Designing a minibinder against a DUF2508 domain-containing protein

The target was a DUF2508 domain-containing protein from Eubacteriales, possibly just one domain of it. All structures and binding effects here were inferred by computation, not observed.

Target sequence: MMEAAAKRPPALQRVARALTEDRQERLDREACQVLPLEEQLRRCLAQMRQNQMCFDLETEPELIDALIYEYQAIQSRYRYYQRKARAQGLRAIL

Starting design: MSKIIIEKDGYEVRAPGKDGKEYSLFFPKEMIKSAKEILSEEELQKKLIKMFEKRFEALEKILS

The two are predicted to dock like this:
Amino acid sequence: MMEAAAKRPPALQRVARALTEDRQERLDREACQVLPLEEQLRRCLAQMRQNQMCFDLETEPELIDALIYEYQAIQSRYRYYQRKARAQGLRAIL
Amino acid sequence: MSKIIIEKDGYEVRAPGKDGKEYSLFFPKEMIKSAKEILSEEELQKKLIKMFEKRFEALEKILS
């Protein structure tokens, strides 16, 4: 698509849940990369909302660390997709 | 130390880390919509800064 980088998928399905690589999961990651920008933005927003709710409730240090790293990755992707959407004149998502 | 930036699509809070990099947390407007309806702008910004600082303190602990 427009992505010039290696096809290492974005860290969308991070390793914290450790669903390592069966064929369907790989195909799902690849499909996420081709989804329209609107859907990518919507997914990032949902992930950010869920992350904040989990962070507010979480007390285990290692899980808190994971939530912090996850939010940083998600917001980076959100801002990338947001820039791309604006460049293409895409309507704001909700 | 913490700085809030208002953008079209949300609020960003940032602060410099000990490694010389600037860390930020972005709050999309859809994520804070309910809070904007209830809180004054001053109260909202204070809340976002507190949320950021809680995460920022934890992040610096991880990196140290």

The 64-residue binder had three strands and two helices, and sat against a helical face of the target. Its third strand ran along target Y71, Q72, Q75 and Y78, while its first helix met target L45, M48, R49 and Q52. Its second helix reached from target N51 and F55 across to D65, I68 and Y69. Binder E7, D9 and E12 paired with target R79 and R86.

Each mutant was made from, and compared with, the best design up to that point, called the working design. All replacements were in the binder.

1. The call for E7K, Q45E, M51F and R55Y together was that predicted binding went sharply down. No reliable binding arrangement emerged. Binder E7 had formed a salt bridge with target R79, M51 had touched target Q52, and R55 had hydrogen-bonded to target N51 and Q52. Binder Q45 had no lasting contact. The blame could not be assigned to any single replacement.

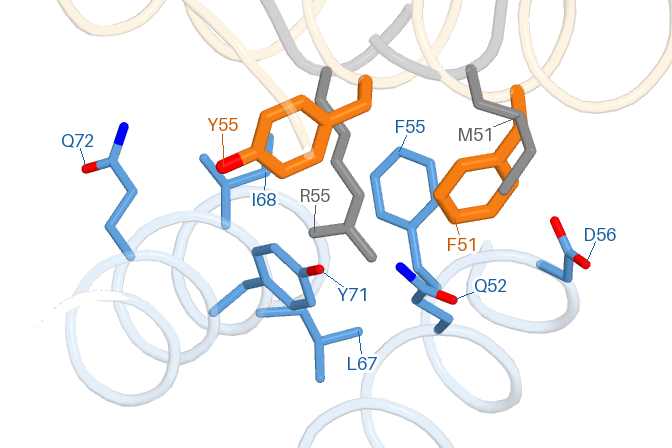
R55Y and M51F near target Q52, F55 and Y71, with old side chains in gray, new ones in orange and target residues in blue. These views use one predicted model apiece and draw its polar contacts as dashes; the text follows the consensus of the predictions, so the two can differ.

2. My read on I62N was a large loss in predicted affinity. The isoleucine, in the second helix, had rested against target D65 and Y69, and without it the binder could not be placed with confidence. A small polar amide was probably a poor substitute beside the tyrosine ring.

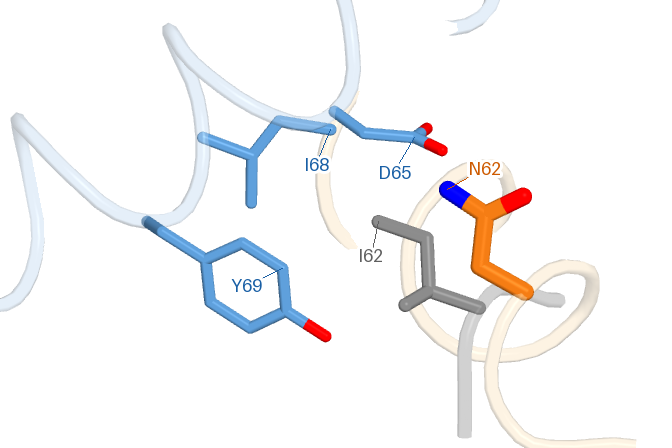
I62N laid onto the earlier design's pose, beside target D65, I68 and Y69.

3. Per the model, D9P probably impaired recognition of the target severely. This loop aspartate had hydrogen-bonded to target Q82 and formed a salt bridge with target R86. Proline can do neither with its side chain and also constrains the backbone, so either effect might explain why the mutant found no convincing fit.

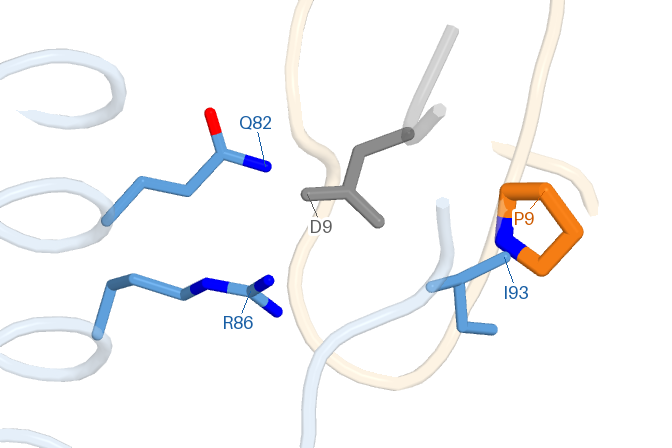
D9P near target Q82 and R86.

4. E12K was predicted to render the binder less potent at binding the target. The glutamate on the second strand had paired with target R79, and the mutant's placement was uncertain. Lysine presumably turned that attraction into repulsion.

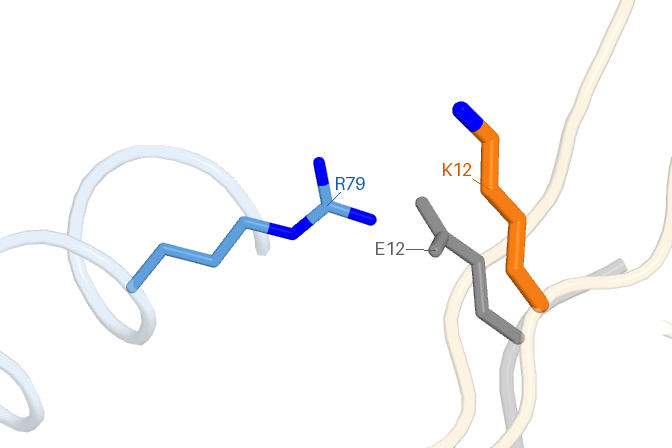
E12K beside target R79.

5. For R55M, the computed call was that binding fell steeply. Besides hydrogen-bonding to target N51 and Q52, the arginine had lain against target F55 and Y71. Methionine keeps a long, flexible chain but lacks the polar tip, and no dependable complex was modelled. That suggested hydrophobic contact alone was not enough here.

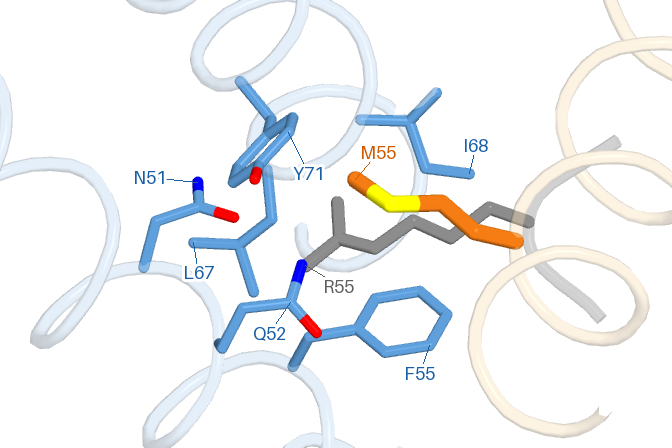
R55M among target N51, Q52, F55 and Y71.

6. I read L25I as a large gain in predicted affinity. This third-strand residue touched target Y71 both before and after, so the contacts did not explain the result. Isoleucine branches close to the backbone and favors strands, which may have steadied this stretch of the interface. The mutant became the working design.

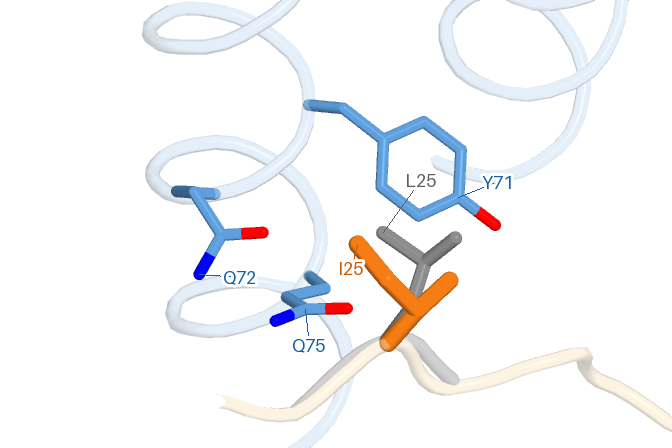
L25I beside target Y71, Q72 and Q75.

7. According to the model, S24L, I25S, F26K and K54I together probably did serious harm to recognition. No trustworthy arrangement remained. Binder S24 and F26 had made backbone hydrogen bonds to the target around Q75. Binder I25 had leaned on target Y71, F26 on target Y78 and R79, and K54 on target F55. Losing the strand's hydrophobic side chains was a plausible cause, though an untested one.

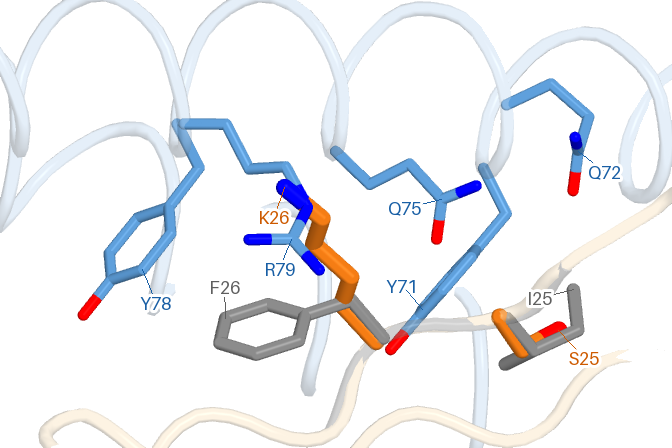
F26K and I25S laid onto the earlier design's pose, near target Y71, Q75, Y78 and R79.

8. S24T was expected to leave the binder neither more nor less potent. The backbone hydrogen bond to target Q75 stayed, while the one to target Q72 dropped out. Because this position bonded through its backbone, a similar side chain may have mattered little. The working design was unchanged.

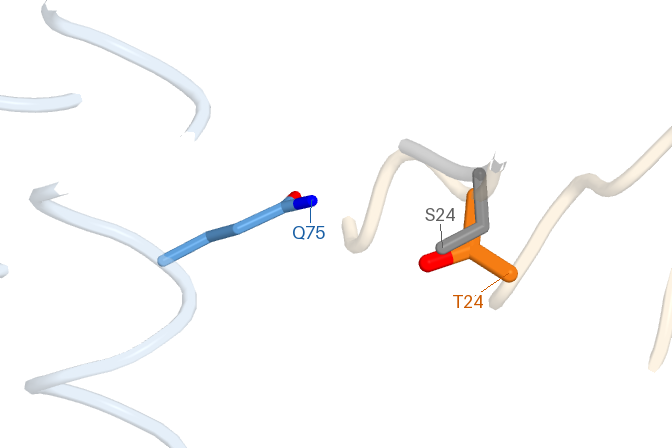
S24T beside target Q75.

9. The call on R55I was a steep drop in modelled binding. Isoleucine is short and branched, and cannot reproduce arginine's hydrogen bonds to target N51 and Q52. As with methionine, the binder had no clear placement, which again pointed to a need for the polar tip.

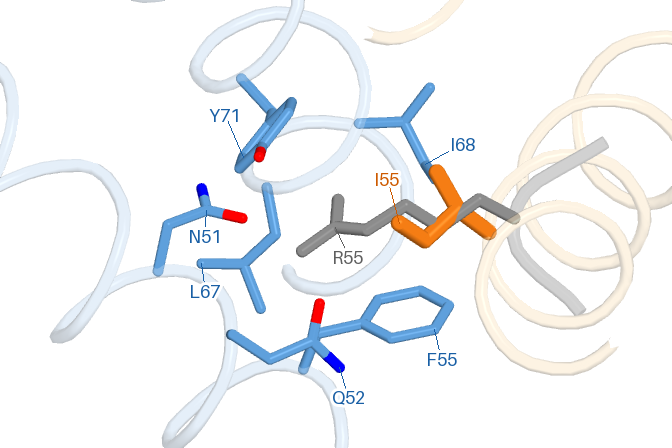
R55I laid onto the earlier design's pose, among target N51, Q52, F55 and Y71.

10. My read on I6K, D19N, S24T and K61R together was a probable gain in computed affinity. Binder R61 formed a salt bridge with target D65, where lysine had made no lasting contact. Positions 6 and 19 stayed off the target, and T24 kept the backbone bonds to target Q72 and Q75. Binder L59 reached target Q72 and binder L63 met target Y69 and Q72, while K54 slipped off target F55. The salt bridge was an appealing explanation, but K61R was never tested alone. All four replacements entered the working design.

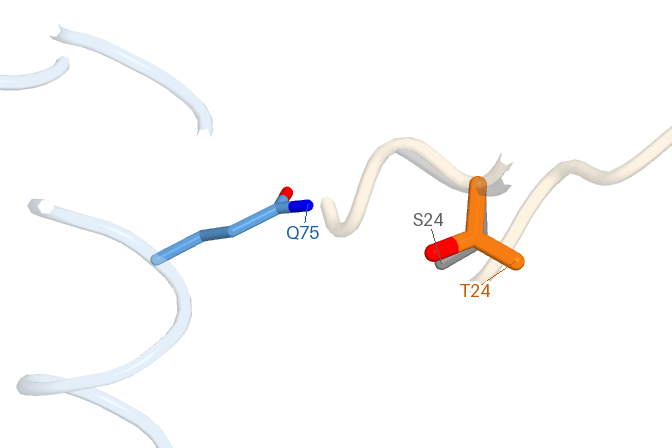
S24T, one of this mutant's replacements, beside target Q75.

11. In the model, K36I probably left recognition of the target intact. Neither residue at this first-helix position made steady contact with the target, consistent with the flat result. Elsewhere, binder D9 showed a hydrogen bond to target Q82, with no evident benefit. The replacement was not kept.

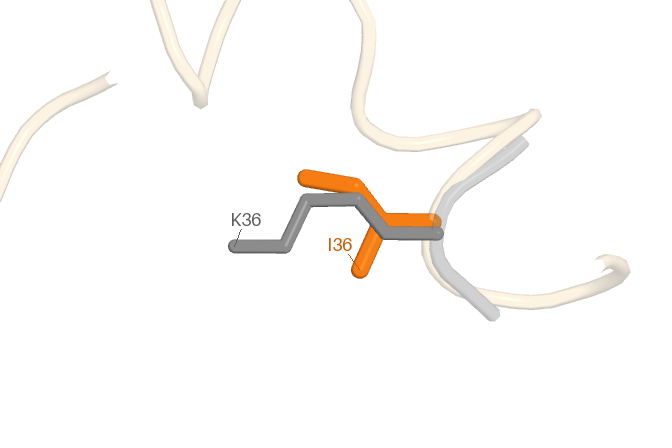
K36I, with no target residue close enough to be drawn.

12. R55E was predicted to make the binder much less potent. Glutamate still touched target F55 but lost the hydrogen bonds to target N51 and Q52 and the contacts with target I68 and Y71. Binder K54 regained target F55, while the salt bridge from binder E7 to target R79 disappeared. Polarity alone seemed insufficient: the site apparently suited arginine's reach and hydrogen-bond donors.

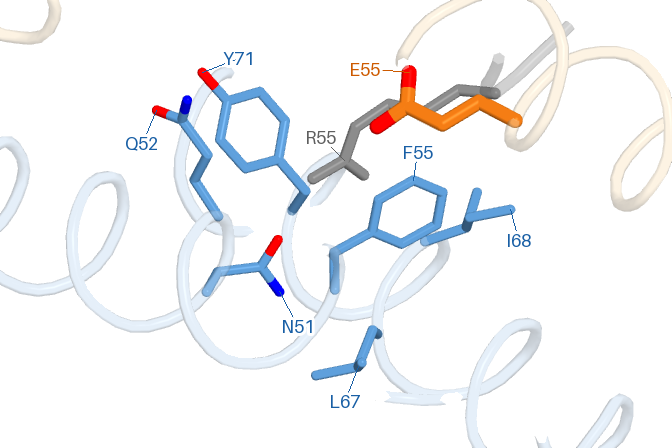
R55E among target N51, Q52, F55, I68 and Y71.

13. The call for A58I was that predicted binding stayed flat. Alanine in the second helix had touched target I68, and isoleucine reached target F55 as well. Binder D9 gained a hydrogen bond to target Q82, while L63 lost touch with target Q72. The extra bulk seemed to fit without bringing a net benefit, and the working design kept alanine.

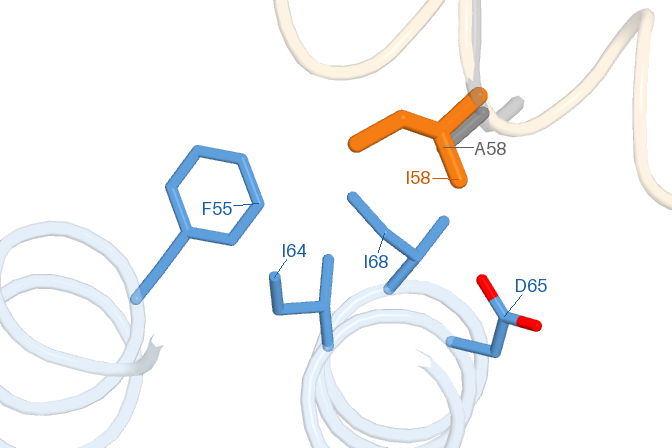
A58I near target F55 and I68.

14. I read P28T, K54L, A58L and R61Q together as a large loss in expected affinity. The mutant could not be positioned reliably. Binder P28 had nestled against target L45, M48 and Y78, K54 had only grazed target F55, and A58 had met target I68. Glutamine also removed the charge that paired R61 with target D65. These effects could not be separated.

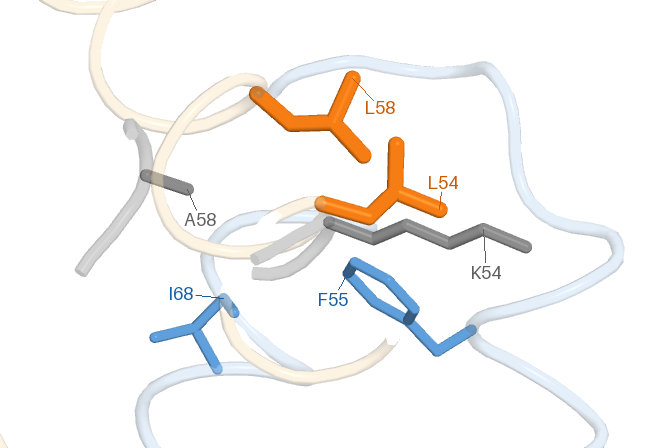
A58L and K54L laid onto the earlier design's pose, near target F55 and I68.

15. Per the model, L59E probably weakened recognition drastically. This second-helix leucine had sat against target I68 and Q72, and no convincing complex survived its replacement. Pressing a charged carboxylate against the hydrophobic I68 was likely costly.

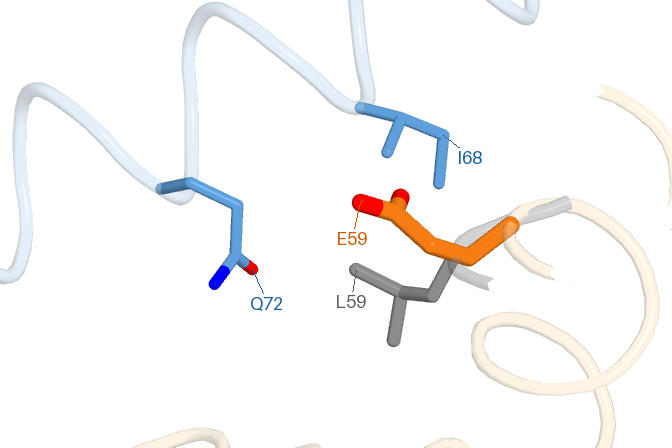
L59E laid onto the earlier design's pose, beside target I68 and Q72.

16. E7I was expected to render the binder far less potent. The first-strand glutamate had formed a salt bridge with target R79, whereas isoleucine made no lasting contact with the target. Since no other replacement was involved, this was good evidence that the acidic side chain mattered.

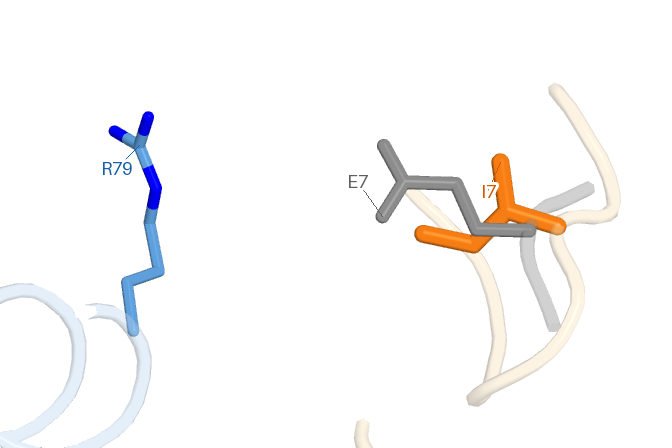
E7I near target R79.

17. For G17L, the call was that modelled binding went up. Neither residue at this second-strand position held a contact with the target. Elsewhere, binder Y23 met target Q72, K54 returned to target F55, and L59 shifted from target Q72 to Y69. Binder I62 lost target I68, and L63 lost target Y69. The effect looked indirect, perhaps because replacing a flexible glycine firmed up the sheet. This became the working design.

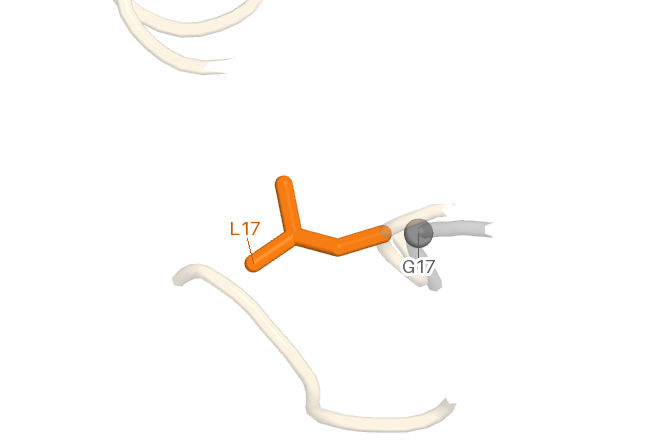
G17L, with no target residue close enough to be drawn.

18. My read on E7Q, P28A, M31I and I62F together was a heavy loss in predicted affinity. Binder Q7 only brushed target R79, and A28 kept target Y78 but lost L45 and M48. Binder I31 held target M48 and traded Q52 for L45, while F62 kept target D65 but lost Y69. Binder L59 also left target Y69, though Y23 gained contact with target I68 and a hydrogen bond to Q72. The missing salt bridge echoed E7I, but any of the replacements could have contributed.

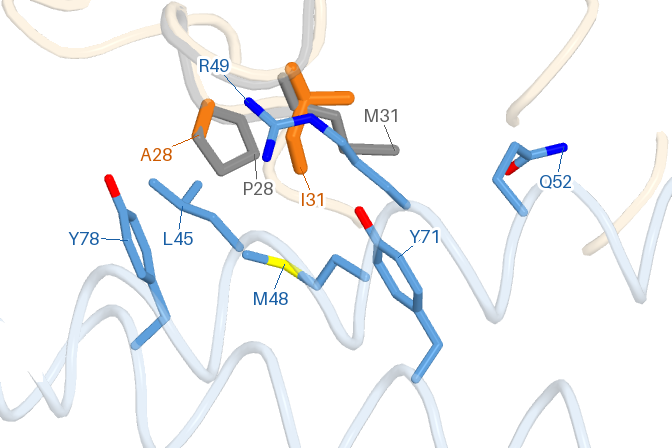
M31I and P28A near target L45, M48, Q52 and Y78.

19. According to the model, E12W probably impaired recognition of the target. Tryptophan lay against target R79 in place of the salt bridge, and binder M31 picked up a contact with target R49. An aromatic ring can pair well with arginine, but this result and E12K both suggested a preference for negative charge. The replacement was not kept.

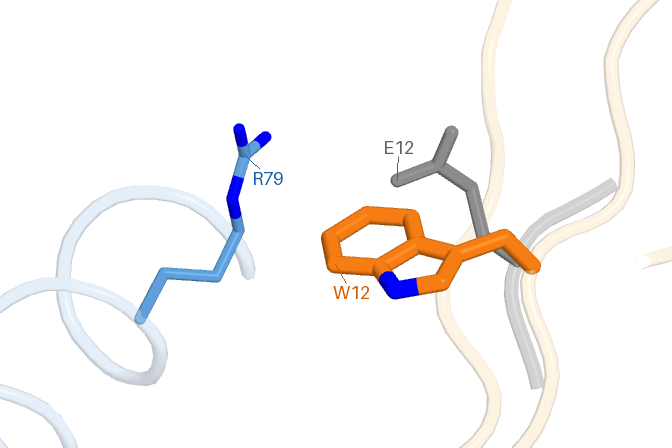
E12W beside target R79.

The best design overall was mutant 17, which carried I6K, G17L, D19N, S24T, L25I and K61R. It was predicted to bind far better than the starting design, and its interface was modelled with confidence.

Final design: MSKIIKEKDGYEVRAPLKNGKEYTIFFPKEMIKSAKEILSEEELQKKLIKMFEKRFEALERILS

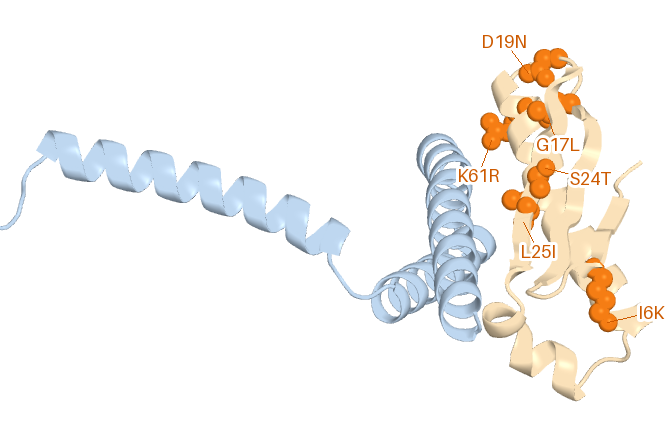
The final complex, with the target in pale blue, the binder in pale orange and side chains that differ from the start as orange spheres.

For this target, the predictions favored acidic side chains at binder positions 7, 9 and 12, facing target R79 and R86. At binder position 55 they favored arginine, which hydrogen-bonded to target N51 and Q52 while lying against target F55 and Y71. They also favored hydrophobic L59 and I62 on the binder, against target I68 and Y69.

Along the binder's third strand, the best predicted design had backbone hydrogen bonds to target Y71, Q72 and Q75, with isoleucine preferred to leucine at position 25. Leucine was preferred to glycine at binder position 17, away from the contacts. Binder F26, P28 and M31 covered the patch around target M48 and Y78, and binder R61 paired with target D65, although none of these was tested alone.

The predictions argued against removing the binder's acidic residues near the target's arginines, swapping its R55 for a hydrophobic or acidic residue, and putting polar side chains at its positions 59 or 62.